# Point mutations in a minibinder against a CULT domain-containing protein

The target is a CULT domain-containing protein from Labilithrix.

Target sequence: MDARTPERPSSSEAESDTRASEEPWVRCADCSAEIAPVAAAISVNGAHLHEFVNPSAITFVVRCFAQAPGAVGVGERSTTWTWFPGFAWEIELCRRCAAHVGWSFHGVSVFYGLIRDRLV

Starting binder sequence: MKKILVQVFVFYREDDDPNKVNATIFISLPDGRRYIELRLPRILKKELEEIIEFLRSLNVQKEKIEEKEGITQYKFEILVN

Computed backbone of the complex, before any changes:
């Protein structure tokens, strides 16, 4: 877990110290659908958490994941204004309710940048 | 002339209301920098159709409809000024 995660485990989370399939999910803030496994969290360019300002002056705090099975890529891939040089972004929506939860980044590999404030 | 891109993503509700959908609309402004996001959860299909017909009434250069995994995407390239 990065030091800034808002979902800090409590002392009762010591019981989830098991490595079983009980590993928690990061969920859509709007509908609670499973978006990405916590275990899929990764660092990109040396950090898990990134703060970006898009061209509309909106700040996004983005968590990086290797997989996001609860999101669906929509639209077209684009390198315009990409936050990760060498990667084209694609919009990712919650598969259940269509909430915009982040982007996938396609280059030498594929990873997901999920908007922290749109997850629980 | 400048161009805006409007993308409408439409998802069907799982609660068996055949008249409602979830929709998200992105409007990319001509400066290539700004966009507007509109979330339309549980909107009536008729209201969504009115929005689509409004978009079609503009100076549309291209319209594309795609369906993927239960999502219908409308893409409009609209000339302004």
């Amino acid at each position: 877990m990065d030091a800034r995660t808002p979902e800090r485990p409590s002392s009762s989370e010591a019981e989830s110290d098991t490595r079983a399939s009980e590993e928690p999910w990061v969920r859509c803030a709007d509908c609670s659908a499973e978006i990405a496994p916590v275990a899929a969290a990764i660092s990109v360019n040396g950090a898990h958490l990134h703060e970006f300002v898009n061209p509309s002056a909106i700040t996004f705090v983005v968590r990086c994941f290797a997989q996001a099975p609860g999101a669906v890529g929509v639209g077209e891939r684009s390198t315009t204004w990409t936050w990760f040089p060498g990667f084209a972004w694609e919009i990712e929506l919650c598969r259940r309710c269509a909430a915009h939860v982040g982007w996938s980044f396609h280059g030498v590999s594929v990873f997901y940048g999920l908007i922290r404030d749109r997850l629980v | 002339m400048k161009k805006i891109l409007v993308q409408v993503f439409v998802f069907y509700r799982e609660d068996d209301d055949p008249n409602k959908v979830n929709a998200t609309i992105f409007i990319s402004l001509p400066d290539g920098r700004r966009y507007i996001e509109l979330r339309l959860p549980r909107i009536l299909k008729k209201e969504l159709e009115e929005i689509i017909e409004f978009l079609r009434s503009l100076n549309v250069q291209k319209e594309k409809i795609e369906e993927k995994e239960g999502i219908t995407q409308y893409k409009f390239e609209i000339l302004v000024n």

All structures and effects on binding described here are computed predictions rather than measurements.

## R39I

With R39I, in the binder's third strand, the modelled interface deteriorates. Arginine forms a salt bridge with target D30 and packs against target A99, whereas isoleucine only grazes A99, H100 and R118. The short, branched side chain probably gives up the charge pair without supplying enough packing in return, and the starting design remains the current lead.

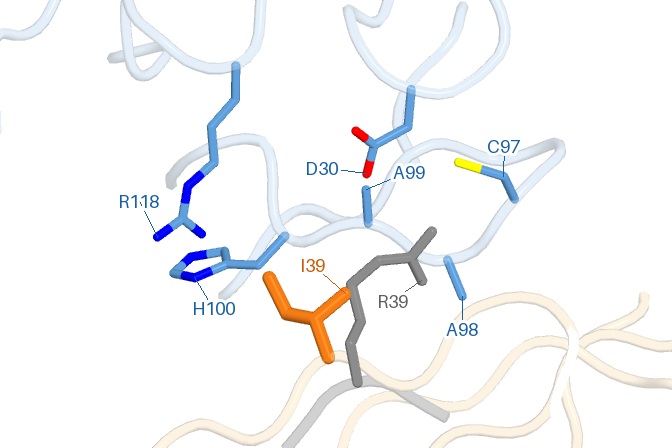
R39I is shown near target D30, A99, H100 and R118, with the old side chain in gray, the new one in orange and target residues in blue. Throughout, dashed lines are the polar contacts of just the one model drawn; some don't hold up in repeat predictions, and the text doesn't count them.

## E37I

The E37I variant, on the same strand, is predicted to bind more weakly. Isoleucine rests against target H100 but cannot keep the glutamate's salt bridge to target R118, which is the likely cost. Hydrogen bonds from binder R33 and K68 also disappear.

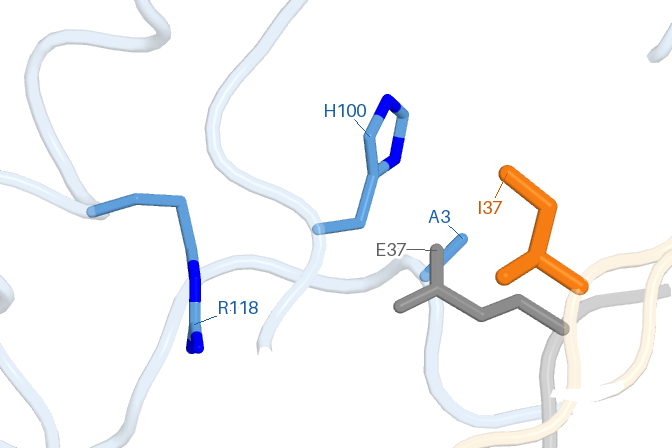
E37I is shown with target H100 and R118.

## T24Q

T24Q, in the second strand, causes a large predicted loss. Threonine hydrogen-bonds to the backbone of target A98, but the glutamine variant yields no reliable bound structure, so its contacts cannot be read. One possibility is that the polar amide is poorly accommodated beside target L93 and A98.

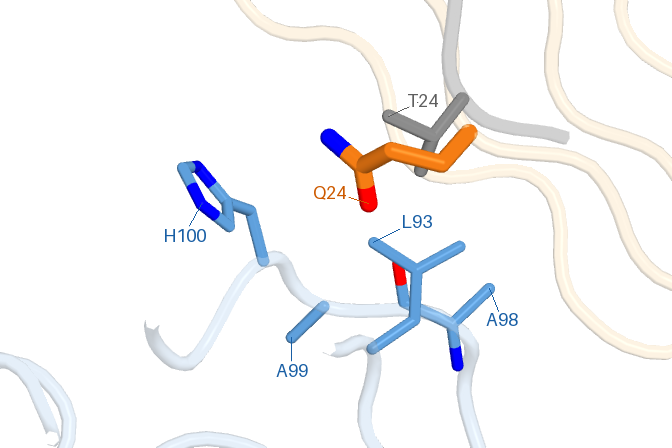
T24Q is shown with target L93, A98, A99 and H100.

## F9P

The modelled interface deteriorates sharply with F9P, in the first strand. Phenylalanine lies against target V74, G75 and L93, while the proline variant cannot be placed on the target with confidence. Proline both removes the aromatic ring and lacks the backbone NH used in strand pairing, so lost packing and a disturbed sheet are each plausible causes.

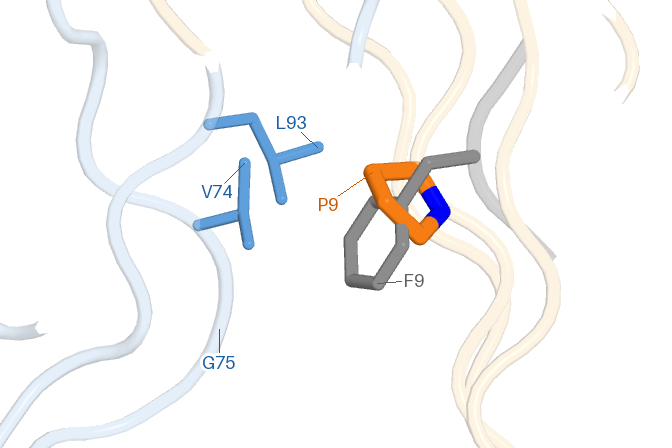
F9P is shown with target V74, G75 and L93.

## E37Y

E37Y gives a predicted loss. Tyrosine packs against target H100 and hydrogen-bonds to its backbone, but these contacts apparently do not make up for the salt bridge to R118. Elsewhere, binder F11 shifts from target V72 and L93 toward R96 and C97, and binder Y35 loses its hydrogen bond to target S56.

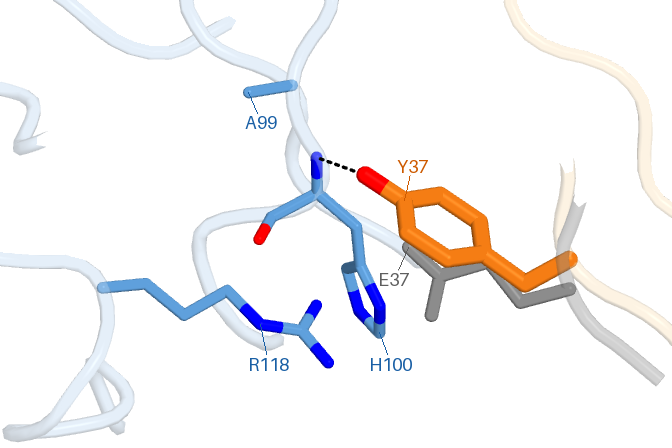
E37Y is shown with target A99, H100 and R118.

## R39F

The R39F variant is predicted to bind much more tightly and becomes the current lead. The salt bridge to target D30 is gone, but the ring lies against D30, C97, A98 and A99, and binder E37 gains a hydrogen bond to target H100. Given the result with isoleucine, hydrophobicity alone seems insufficient here. A broad, flat ring probably covers these small loop residues better than an aliphatic side chain does.

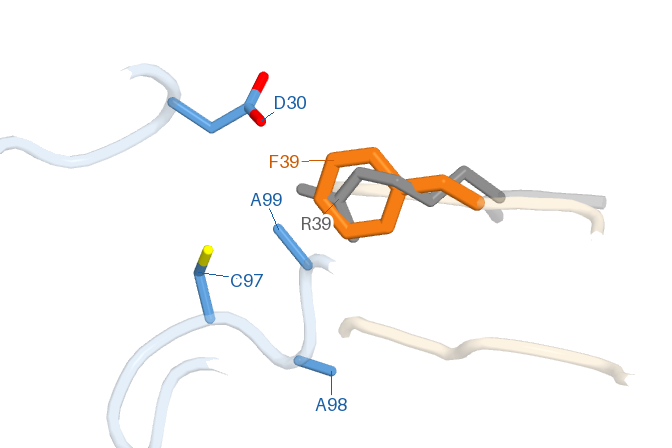
R39F is shown with target D30, C97, A98 and A99.

## E37A

A large predicted loss follows when E37A is added to R39F. In the current lead, the glutamate engages both target H100 and R118, whereas alanine holds no lasting contact with the target. Binder K68 gains a salt bridge to target E90, which evidently does not compensate.

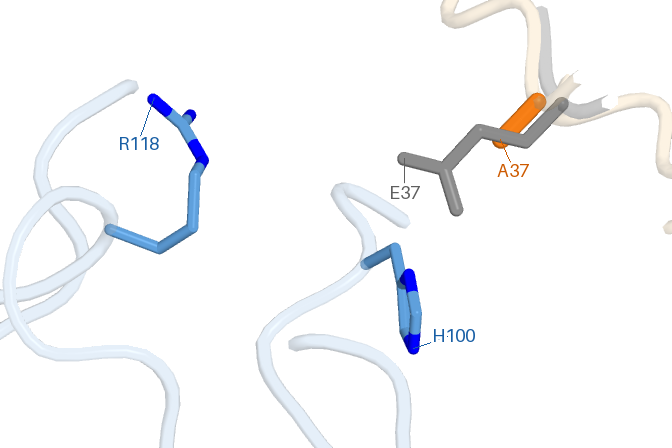
E37A is shown with target H100 and R118.

## R34L

With R34L, near the start of the third strand, the modelled interface improves, and the mutation joins R39F in the current lead. Arginine packs against target S56, which leucine hardly reaches, so the residue's own contacts do not explain the gain. The effect may be indirect: the backbone of binder G32 gains a hydrogen bond to S56 and binder K68 pairs with target E90, although binder R33 leaves target P55.

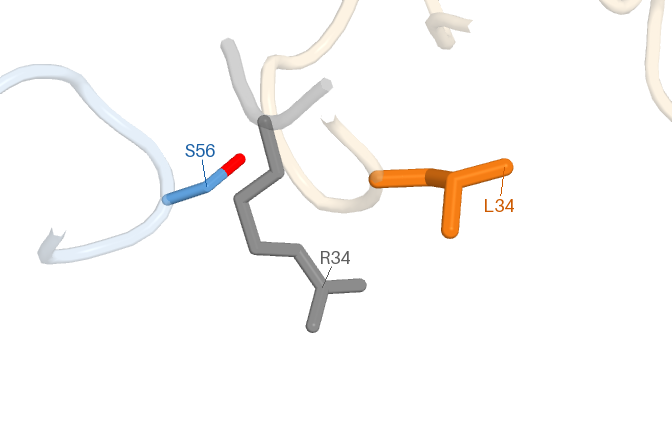
R34L is shown with target S56, with the old binder superimposed on the new pose.

## K46E

K46E, in the binder's helix, leaves predicted binding essentially unchanged. Neither lysine nor glutamate makes a persistent contact with the target, which probably explains why reversing the charge matters so little. The mutation is not carried forward.

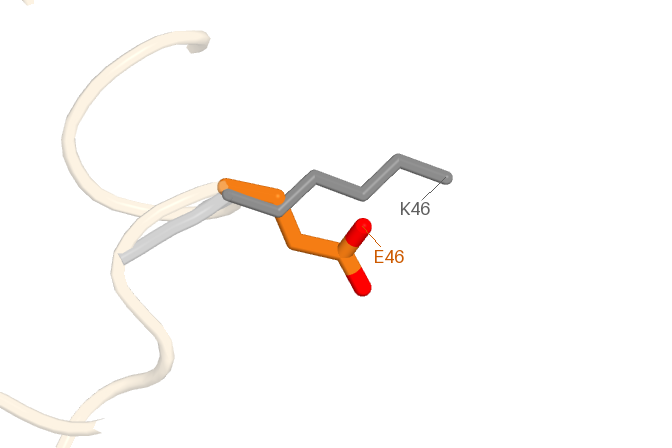
K46E is shown with no target residue close enough to be drawn.

## E37I

Introduced into the R34L/R39F design, E37I is predicted to bind much more weakly. Isoleucine preserves the packing against target H100 but loses both the hydrogen bond to it and the salt bridge to R118, while binder Y35 loses contact with target I58. The penalty exceeds that in the starting design, perhaps because the glutamate now has more interactions to lose.

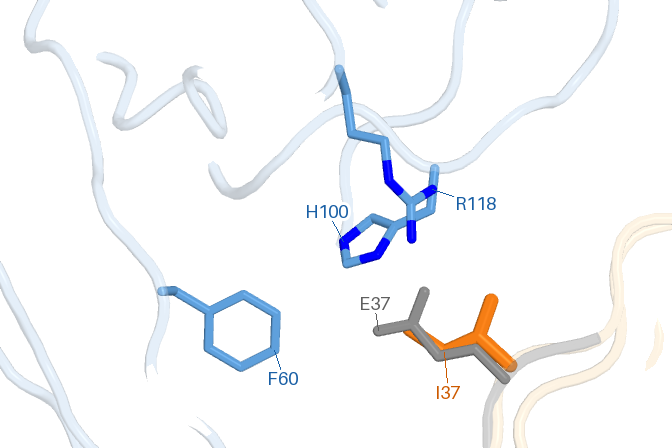
E37I is shown with target F60, H100 and R118.

## F39Q

The modelled interface deteriorates with F39Q. Of the patch that phenylalanine covers, target D30, C97, A98 and A99, glutamine touches only A99. A flexible polar side chain appears to be a poor substitute for the ring, and F39 stays.

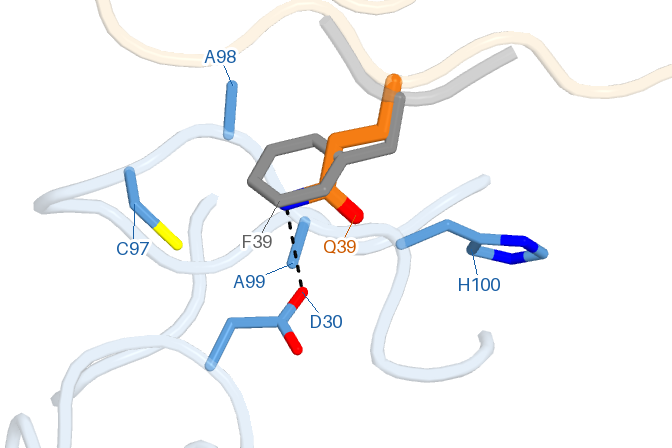
F39Q is shown with target D30, C97, A98, A99 and H100.

## E37P

E37P produces a large predicted loss. Proline makes only glancing contact with target H100 and offers no partner for R118, and it may also distort the third strand. Every replacement tried at this position removes the carboxylate and fares worse, which points to the acidic group as the feature that matters.

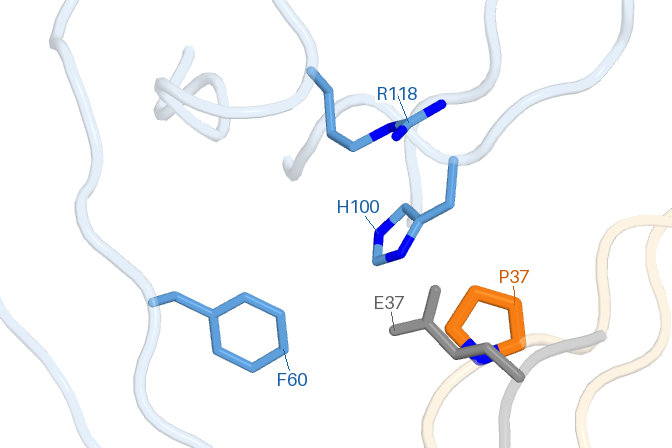
E37P is shown with target F60, H100 and R118.

## K75F

K75F, in the fifth strand, brings a predicted gain and is kept alongside R34L and R39F. Lysine forms a salt bridge with target E76, whereas phenylalanine packs against target G75, whose lack of a side chain leaves backbone accessible to a flat ring. Binder K64 takes over the pairing with E76, binder Q73 hydrogen-bonds to the backbone of target G75, and binder N22 moves its hydrogen bond from the backbone of target C97 to that of R96. The gain may therefore come from adding packing while E76 still has a partner.

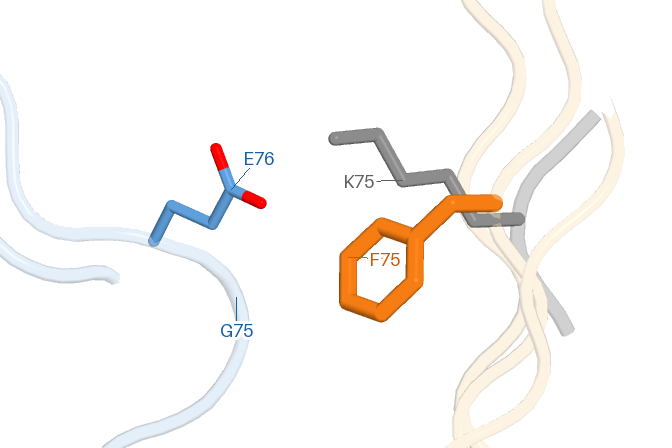
K75F is shown with target G75 and E76.

## T24M

The modelled interface is about as good with T24M as without it, and the current lead retains threonine. Methionine gives up the hydrogen bond to the backbone of target A98 and instead packs against L93, A98, A99 and H100, apparently an even trade. Since a long side chain without that bond is tolerated, the loss with T24Q more likely reflects glutamine's polar tip than its length.

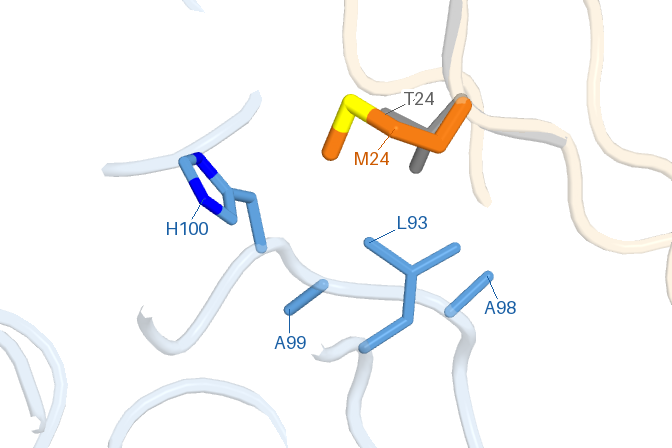
T24M is shown with target L93, A98, A99 and H100, with the old binder superimposed on the new pose.

## F11Y

The F11Y variant, in the first strand, is predicted to bind far more weakly. Phenylalanine packs against target V72, L93, R95 and A98. Tyrosine keeps R95 and A98 and reaches R96, but loses the hydrophobic V72 and L93. The added hydroxyl probably fits poorly in this site and pushes the ring away from its nonpolar partners.

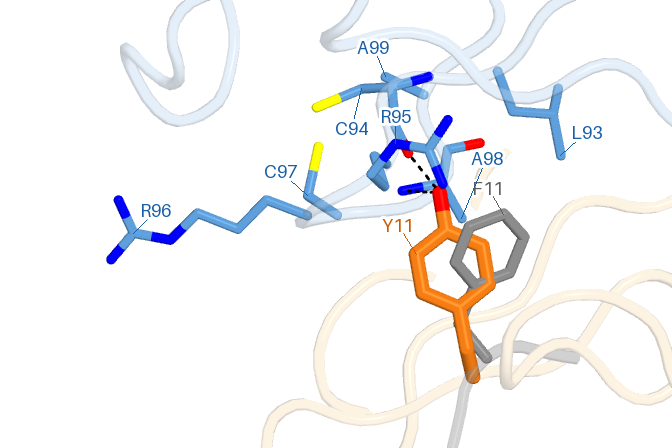
F11Y is shown with target L93 and the stretch from C94 to A99.

## F39Y

F39Y makes no appreciable difference to predicted binding, so F39 is retained. Tyrosine covers the same target residues as phenylalanine, D30, C97, A98 and A99, and adds a hydrogen bond to the backbone of C97. In contrast to position 11, this site accepts a hydroxyl, but the ring seems to supply the benefit.

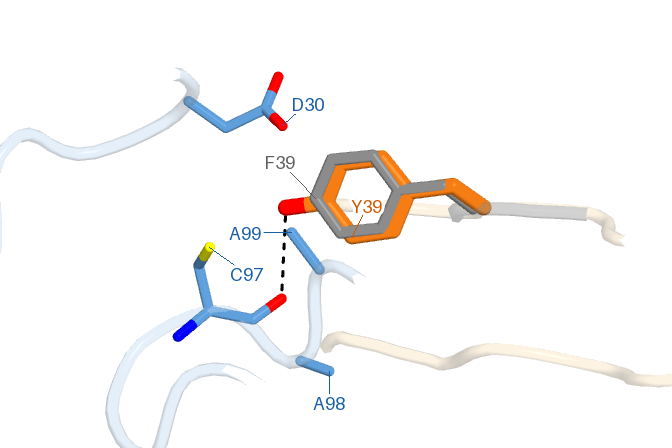
F39Y is shown with target D30, C97, A98 and A99.

## Final design

The best design carries R34L, R39F and K75F. Its interface is modelled with confidence, and it is predicted to bind much more tightly than the starting design.

Final binder sequence: MKKILVQVFVFYREDDDPNKVNATIFISLPDGRLYIELFLPRILKKELEEIIEFLRSLNVQKEKIEEKEGITQYFFEILVN

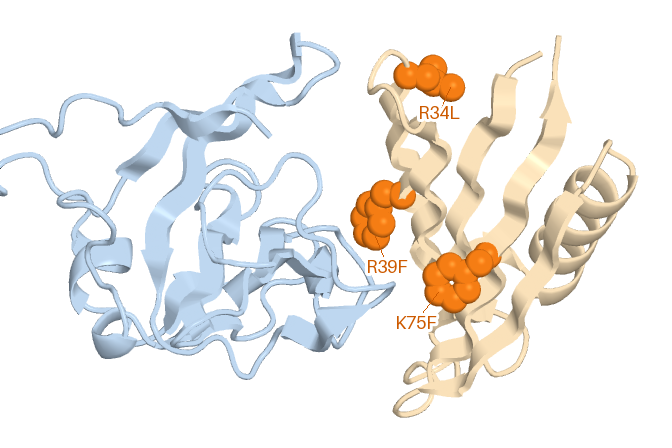
The whole final complex is shown with the target in pale blue, the binder in pale orange and the side chains that differ from the start as orange spheres.

## What the target wants from a binder

The predictions favor aromatic rings on the binder's sheet, laid over the target's nonpolar residues and exposed backbone. Binder position 39 does best with phenylalanine or tyrosine against target D30 and C97 to A99, and phenylalanine at position 75 suits target G75. Binder F9 and F11 pack around target L93, as does F26, although its contribution is untested.

Among the charged contacts probed, the predictions most clearly favor glutamate at binder position 37, facing target H100 and R118. The original salt bridges from positions 39 and 75, by contrast, can be traded for ring packing. Position 24 accepts either a hydrogen-bonding threonine or a nonpolar methionine, leucine is preferred to arginine at position 34 for reasons that remain unclear, and position 46 appears indifferent to the sign of its charge.

The changes to avoid, according to these predictions, are removing the carboxylate at position 37, adding a hydroxyl at 11, placing glutamine at 24, using isoleucine or glutamine at 39, and putting proline into the strands at 9 or 37.